Client: The target is a LuxR-family transcriptional regulator from Kutzneria sp., a maltose regulon positive regulatory protein, or possibly one domain of it: MLDVGAARTAPCHDPAKPSVPRTPLEELSEREDEIARLVARGLTNRQVATHLGISPHTVNFHLRRIFRKLSITTRVRLGHLIAQVDSEHGTPVSR

The starting binder is a nanobody: QVQLQESGGGLVQAGGSLRLSCAASGNTSSINYYGWYRQAPGKEREFVAGIRGGLTLYADSVKGRFTISRDNAKNTVYLQMNSLKPEDTAVYYCAARIRGENDHYWGQGTQVTVSS

This is the structural model for those sequences.
């Protein structure tokens, strides 16, 4: 008759709150999200830098992190994430 | 706190379309992510589509058929489902996450049934 008291900790998967993995979108920082949205709309690194009051080098640094978190390799692939919602330009691809 | 209310589910024949809605209320200004998830009987809840800012992501099984969108003025997120298949049959849940929190807020779900 032991073990019942352990129910007070919220360790594993509260049955009333389904546990789902975070998506890559949820892993972006707020700054990364802001930069990704501007780049996906077609702004150059310089234009993004001017818009945000930071250097183009800093923009590029964040873009490399964004690409890693979203598992993509190019700005064109980043634009497909928005284009899939607004214009259906590209064929959906896994990756 | 945030409350989510799904609507728009129903019965539809294969090849048909449905549009789900998720209305958010409460502390909606702090929400930074919305997602649609689904759960078929006996299966785990799975990701369908998500939106953050202007960026979207889709599960491979629904790419090209489903579209997530958002109307900020109405605090409402939509899932347009086209070319529906029997395997899309599930309870569809809207989820939201508040900036800085780890857990998702969930709606009560809306049933989608696709008959062949």
């Amino acid at each position: 008759m032991l073990d019942v008291g352990a129910a007070r900790t919220a360790p594993c998967h509260d049955p009333a709150k389904p546990s789902v993995p975070r998506t890559p979108l949820e892993e972006l920082s707020e700054r990364e999200d802001e930069i990704a949205r501007l780049v996906a709309r077609g702004l150059t690194n310089r234009q993004v830098a001017t818009h945000l009051g930071i250097s183009p080098h800093t923009v590029n640094f964040h873009l490399r992190r964004i690409f890693r978190k979203l598992s993509i390799t190019t700005r064109v692939r980043l634009g497909h994430l928005i284009a899939q919602v607004d214009s259906e330009h590209g064929t959906p691809v896994s990756r | 706190q945030v409350q989510l209310q799904e609507s728009g589910g129903g019965l539809v024949q294969a090849g048909g379309s449905l549009r789900l809605s998720c209305a958010a209320s409460g502390n909606t200004s702090s929400i930074n992510y919305y997602g649609w998830y689904r759960q078929a009987p006996g299966k785990e809840r799975e990701f369908v589509a998500g939106i953050r800012g202007g960026l979207t992501l889709y599960a491979d099984s629904v790419k090209g058929r489903f579209t997530i969108s958002r109307d900020n003025a109405k605090n409402t997120v939509y899932l347009q489902m086209n070319s529906l298949k029997p395997e899309d049959t599930a309870v569809y849940y809207c989820a939201a996450r508040i900036r800085g929190e780890n857990d998702h807020y969930w709606g009560q779900g809306t049933q989608v049934t696709v008959s062949s």

How does it sit?

Consultant: All structures and binding outcomes here are computed rather than measured. Numbering is sequential, not by an antibody scheme. The binder's CDR2 lies against the target's P24, L25, L78 and L81, with R52 forming a salt bridge to target D33. CDR1 meets target E26, while CDR3 reaches target R22, E26 and E30. Framework residues Y37, R45, F47 and W106 cover the target loop around P18, V20 and T23.

Client: With that design as the baseline, the first trial is N102D in CDR3, where the asparagine hydrogen-bonds to target R22. What is the expected outcome?

Consultant: Probably unchanged binding, so the baseline stays. D102 forms a salt bridge with R22, and binder W106 gains a hydrogen bond to the target's P18 backbone. The charge pair may be worth little more than the hydrogen bond it replaces.

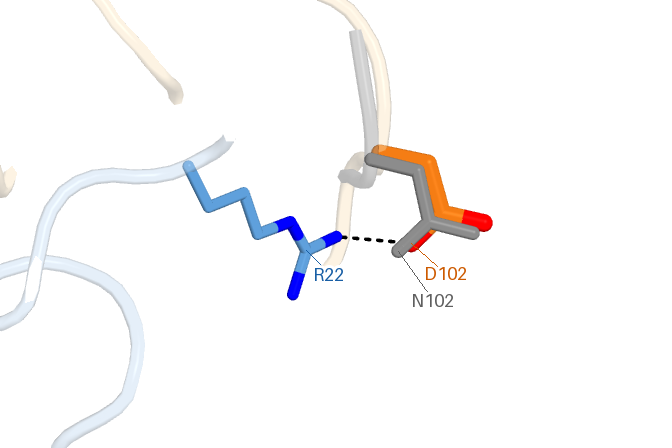
N102D beside target R22, with the old binder laid onto the new pose; in close-ups the old side chain is gray, the new one orange and target residues blue. Each close-up shows one of several predicted models, with close polar atoms joined by dashes; the text follows the consensus of the predictions, so the two can differ.

Client: L55 in CDR2 rests against target L25, L78 and L81. Is L55Y a stronger or weaker binder?

Consultant: Much weaker, by prediction, and no reliable bound arrangement emerges. A rigid ring with a polar tip may fit poorly among those leucines.

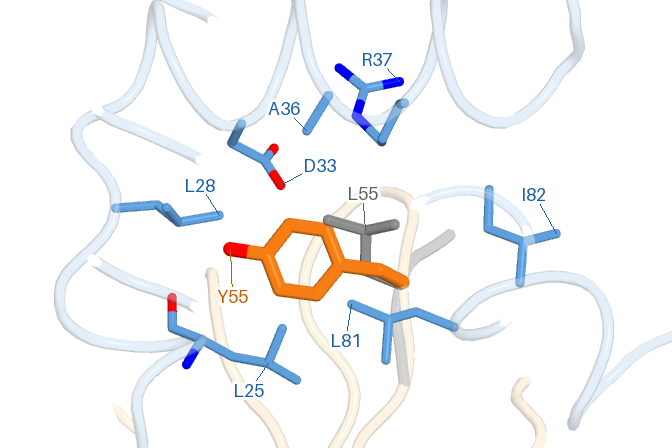
L55Y laid onto the earlier pose, near target L25, L81 and I82.

Client: Y33 in CDR1 leans on target E26. Should Y33H be considered a gain-of-binding variant?

Consultant: No, it is predicted to lose a great deal of binding, and its placement is uncertain. Histidine's smaller, more polar ring may be a poor substitute for tyrosine's packing surface.

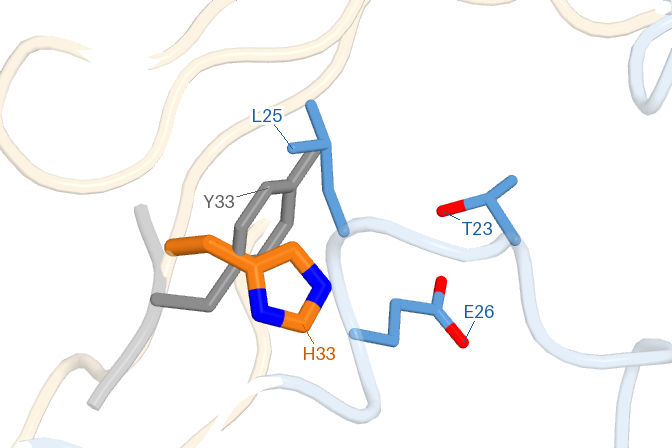
Y33H with target T23, L25 and E26.

Client: How does Y33R, replacing that same tyrosine against target E26, change affinity?

Consultant: It probably lowers it sharply, again without a dependable pose. Arginine could in principle pair with E26, but binder R97 already does, and a flexible charged chain presumably cannot pack like the ring.

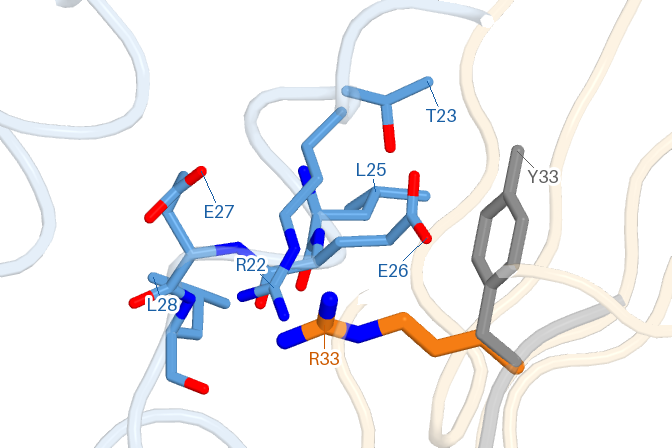
Y33R laid onto the earlier pose, near target R22, L25 and E26.

Client: T56 in CDR2 hydrogen-bonds to the backbone of target L81. What should we expect from T56A?

Consultant: Probably improved binding, and it becomes the baseline. A56 bonds to L81 through its own backbone. Binder L57 gains contact with L81, and framework R70 forms backbone hydrogen bonds with target Q84 and D86, although binder L55 loses touch with target L25. A smaller side chain may let the two backbones settle together.

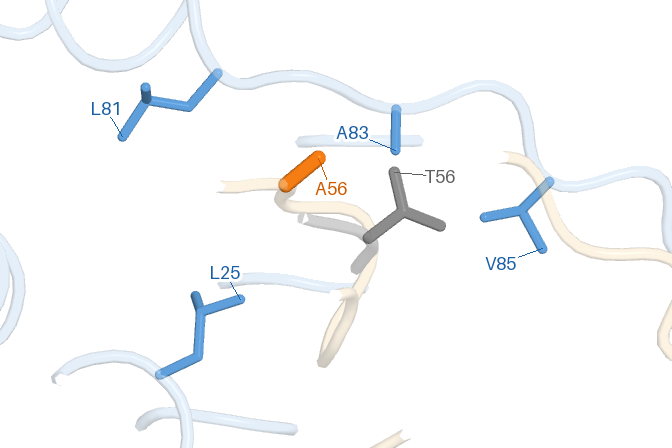
T56A with target L25, L81, A83 and V85.

Client: Next is I51D+G53R+L55M, all in CDR2. In this baseline, I51 contacts target A83, G53 grazes target D33 and R37, and L55 meets target A36, L81 and I82. Stronger or weaker?

Consultant: Predicted to be weaker, so it is dropped. D51 only brushes target L25. R53 pairs with D33 and bonds to R37 through backbone, but also brings like charges together there. M55 lies against target L25, L28, L81 and I82. The backbone bonds from binder G54 to A83 and from R70 to Q84 and D86 disappear. That may explain the decline, though no single replacement can be blamed.

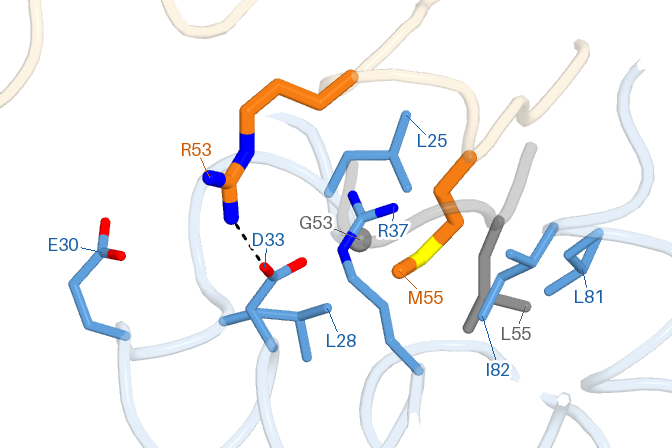
L55M+G53R with target L25, L28, D33, R37, L81 and I82.

Client: Binder Y33 now touches target T23, L25 and E26. Does Y33F gain binding?

Consultant: No, the predicted effect is neutral, and the baseline keeps tyrosine. F33 makes the same contacts, and binder L55 regains target L25. This suggests that the six-membered ring matters and the hydroxyl is dispensable.

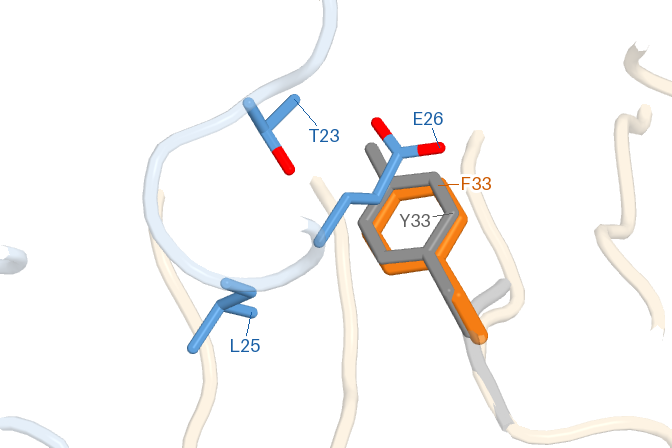
Y33F with target T23, L25 and E26.

Client: What does L55Q do to affinity, given the leucine's contacts with target A36, L81 and I82?

Consultant: It probably lowers it greatly, with no trustworthy complex to inspect. Glutamine is close to leucine in size, but its amide would likely be buried without good hydrogen-bond partners. Together with L55Y, this points to a need for both a nonpolar side chain and a suitable shape.

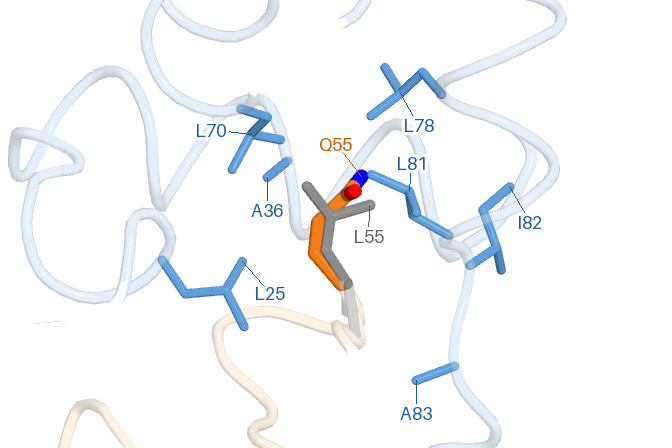
L55Q laid onto the earlier pose, near target L25, A36, L78, L81 and I82.

Client: G54 in CDR2 shares a backbone hydrogen bond with target A83. What is the expected outcome of G54N?

Consultant: Probably better binding, and it joins T56A in the baseline. N54 keeps that bond and adds contact with target R37, while binder Y33 loses contact with target L25. A side chain here seems to fill space that glycine leaves empty.

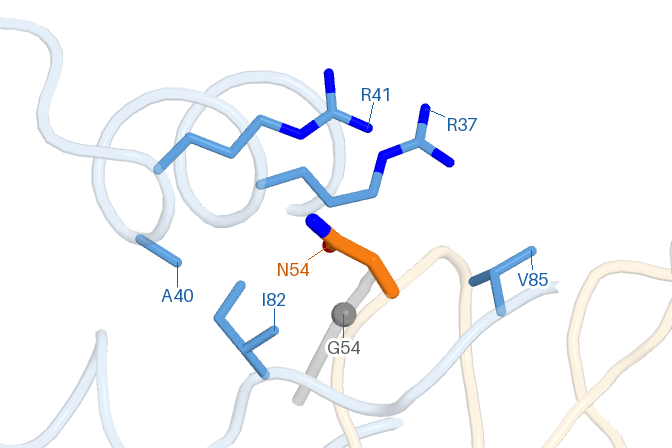
G54N with target R37, A40, I82 and V85.

Client: Now G53D+N54V+N102D. Binder G53 skims target R37, N54 touches R37 and bonds to the A83 backbone, and N102 hydrogen-bonds to target R22. Is this stronger or weaker than the baseline?

Consultant: Stronger in the prediction, and all three are carried forward. D53 forms a salt bridge with R37, despite sitting close to the target's negative D33. V54 keeps the asparagine's contacts, and D102 pairs with R22. Binder Y33 trades target T23 for L25, L55 reaches target L78, and R52 loses a salt bridge to target E30. N102D alone was neutral in an earlier background, which hints that the CDR2 pair matters more, but their shares cannot be separated.

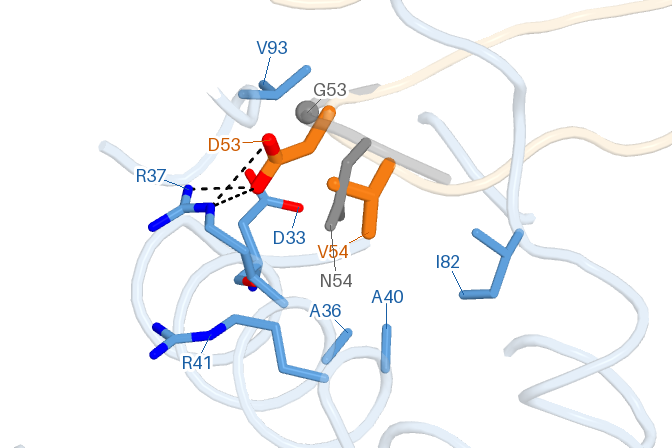
N54V+G53D with target D33, A36, R37, A40 and I82.

Client: G50 in CDR2 makes only glancing contact with target L25. Is G50V a gain-of-binding variant?

Consultant: No, it is predicted to lose binding. V50 touches target T23 and binder R52 recovers its bridge to E30, but binder Y33, R97 and H104 lose packing against target L25, R22 and E26, respectively. The added bulk may nudge those neighbours out of place.

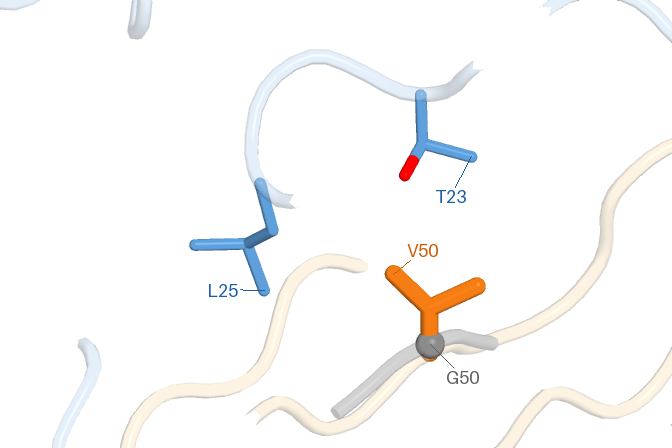
G50V with target T23 and L25.

Client: Binder Y33 currently lies against target L25 and E26. How does Y33N change affinity?

Consultant: It probably lowers it. N33 still touches E26 and hydrogen-bonds to it, but no longer reaches L25. Contacts shift elsewhere too, with binder L55 leaving target L78. The new polar bond apparently cannot repay the loss of the ring. The contacts don't explain why asparagine is tolerated better than histidine was in the starting design.

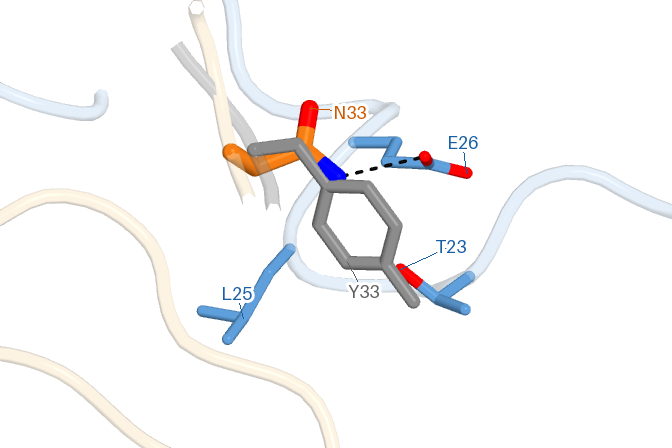
Y33N with target T23, L25 and E26.

Client: Binder A56 bonds to the backbone of target L81 and touches A83. What is expected of A56W?

Consultant: Probably greatly diminished binding. W56 keeps the backbone bond and spreads over target H80, L81 and I82. However, binder L57 loses L81, and R70 loses its bond to target Q84. The large ring may disturb the close fit that alanine allows, so extra contact at one residue can cost contact elsewhere.

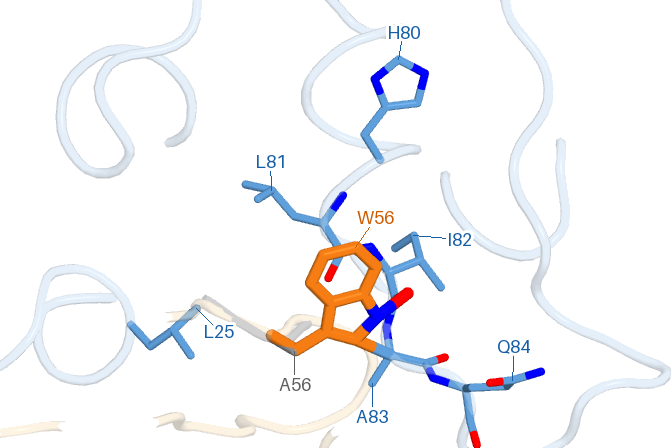
A56W with target H80, L81, I82, A83 and Q84.

Client: Take G50L+L57Y+D102N. Binder G50 just brushes target L25, L57 rests on target P24, L25 and L81, and D102 pairs with target R22. Stronger or weaker?

Consultant: Predicted to be far weaker, with no credible docked arrangement. Asparagine and aspartate performed alike at 102 earlier, so crowding at 50 or 57 is the likelier cause. This trial cannot distinguish them.

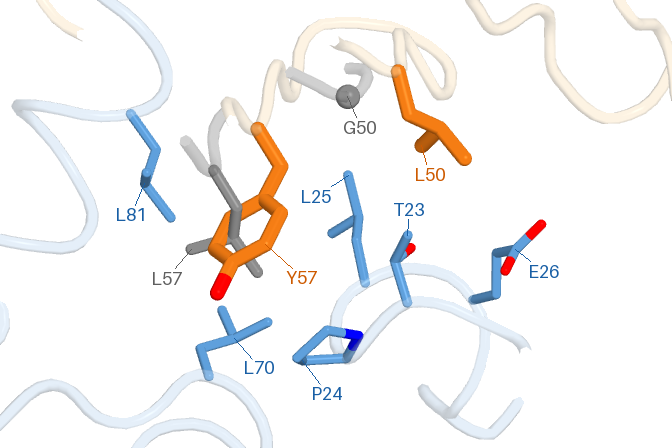
L57Y+G50L with target T23, P24, L25 and L81.

Client: Does G50M gain binding, replacing that glycine at the edge of target L25?

Consultant: No, a large loss is predicted, and the binder cannot be placed with confidence. Even a flexible side chain seems to need more room than this position offers.

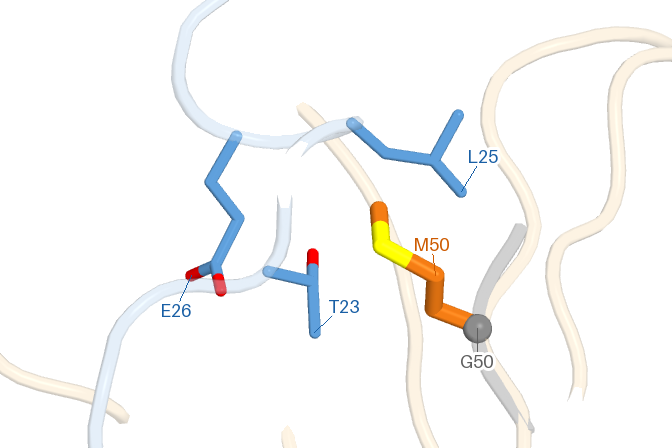
G50M laid onto the earlier pose, near target T23, L25 and E26.

Client: Consider D53R+A56T+H104R. Binder D53 pairs with target R37 beside D33, A56 meets target L81 and A83, and H104 in CDR3 touches and hydrogen-bonds to target E26. What happens to affinity?

Consultant: It probably falls steeply. R53 bridges to D33 but sits near the positive R37. T56 retains alanine's contacts and adds a bond to the L81 backbone. R104 pairs with E26 and bonds to the backbone of target V20 and P21. Yet binder R70 loses both backbone bonds to Q84 and D86. Those were also absent with threonine at 56 originally, and in the other trial with arginine at 53, so either could contribute. The effect of H104R itself is unresolved.

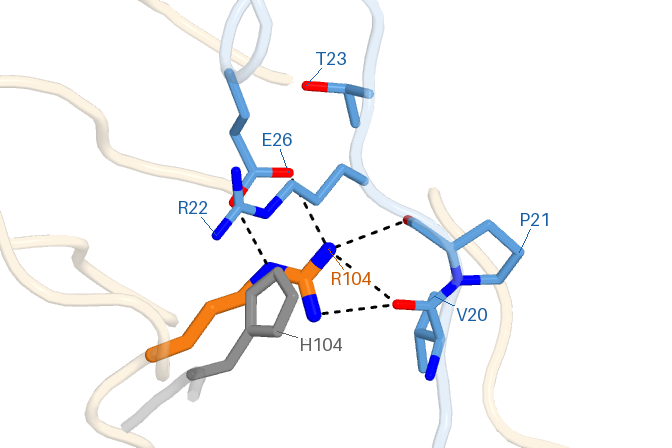
H104R with target V20, P21, R22, T23 and E26.

Client: R97 in CDR3 forms a salt bridge with target E26 and lies against target R22, despite their like charges. What is the expected outcome of R97P?

Consultant: Probably much poorer binding. P97 scarcely reaches E26, and binder R99 loses its salt bridge to target E30. New hydrogen bonds from binder Y33 to T23 and E101 to R22 do not appear to compensate. Proline removes the charge and may also reshape the loop.

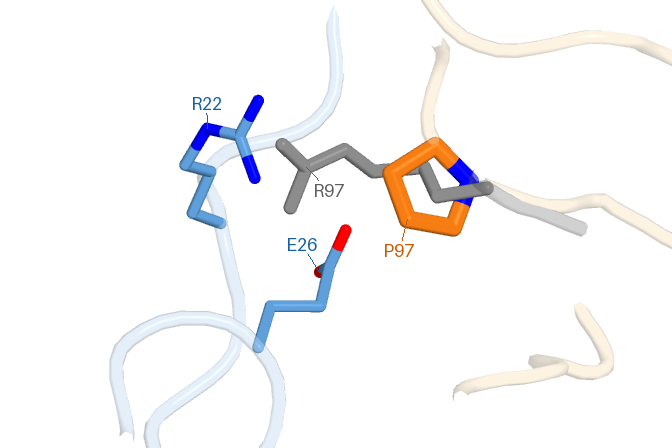
R97P with target R22 and E26.

Client: And G50L alone, where the glycine lightly touches target L25? Stronger or weaker?

Consultant: Far weaker by prediction, without a reliable pose. This replacement is enough to account for the loss with G50L+L57Y+D102N, leaving L57Y unjudged. Valine, methionine and leucine all point to a shortage of space at 50.

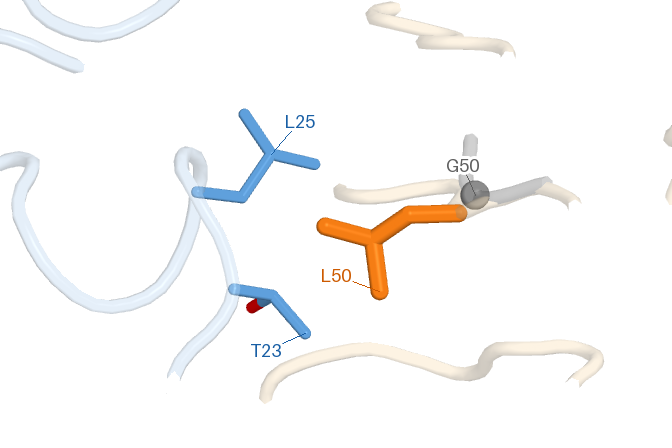
G50L with target T23 and L25.

Client: Which design is best overall?

Consultant: The one carrying G53D+G54V+T56A+N102D relative to the start. It has a confidently modelled interface and is predicted to bind far better than the starting design.

Its sequence is: QVQLQESGGGLVQAGGSLRLSCAASGNTSSINYYGWYRQAPGKEREFVAGIRDVLALYADSVKGRFTISRDNAKNTVYLQMNSLKPEDTAVYYCAARIRGEDDHYWGQGTQVTVSS

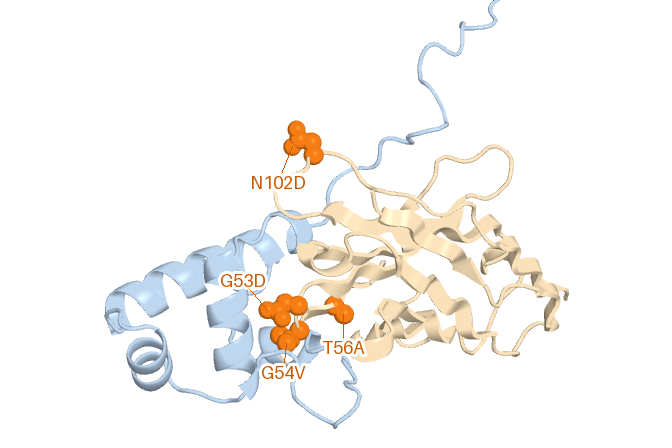
The whole final complex, with the target pale blue, the binder pale orange and side chains that differ from the start as orange spheres.

Client: So what does this target want from a binder?

Consultant: The predictions favor a close nonpolar fit around target L25, L78 and L81, supplied by leucines at binder 55 and 57, with tyrosine or phenylalanine at 33 against target L25 and E26. They favor glycine at 50, alanine at 56 and a modest side chain, asparagine or valine, at 54. The best design also bonds backbone to backbone along target L81 to D86, through binder 54, 56, 70 and 72, while its framework covers target P18 and V20.

Around that core, the favored design matches charges: binder R97 to target E26, R52 to D33, R99 to E30 and D53 to R37. Of these, only 97 was changed alone. Position 102 accepts asparagine or aspartate.

The predictions argue against bulk at 50 or 56, tyrosine or glutamine at 55, histidine, arginine or asparagine at 33, and proline at 97. Above all, they discourage adding a local contact at the cost of the surrounding packing and backbone bonds.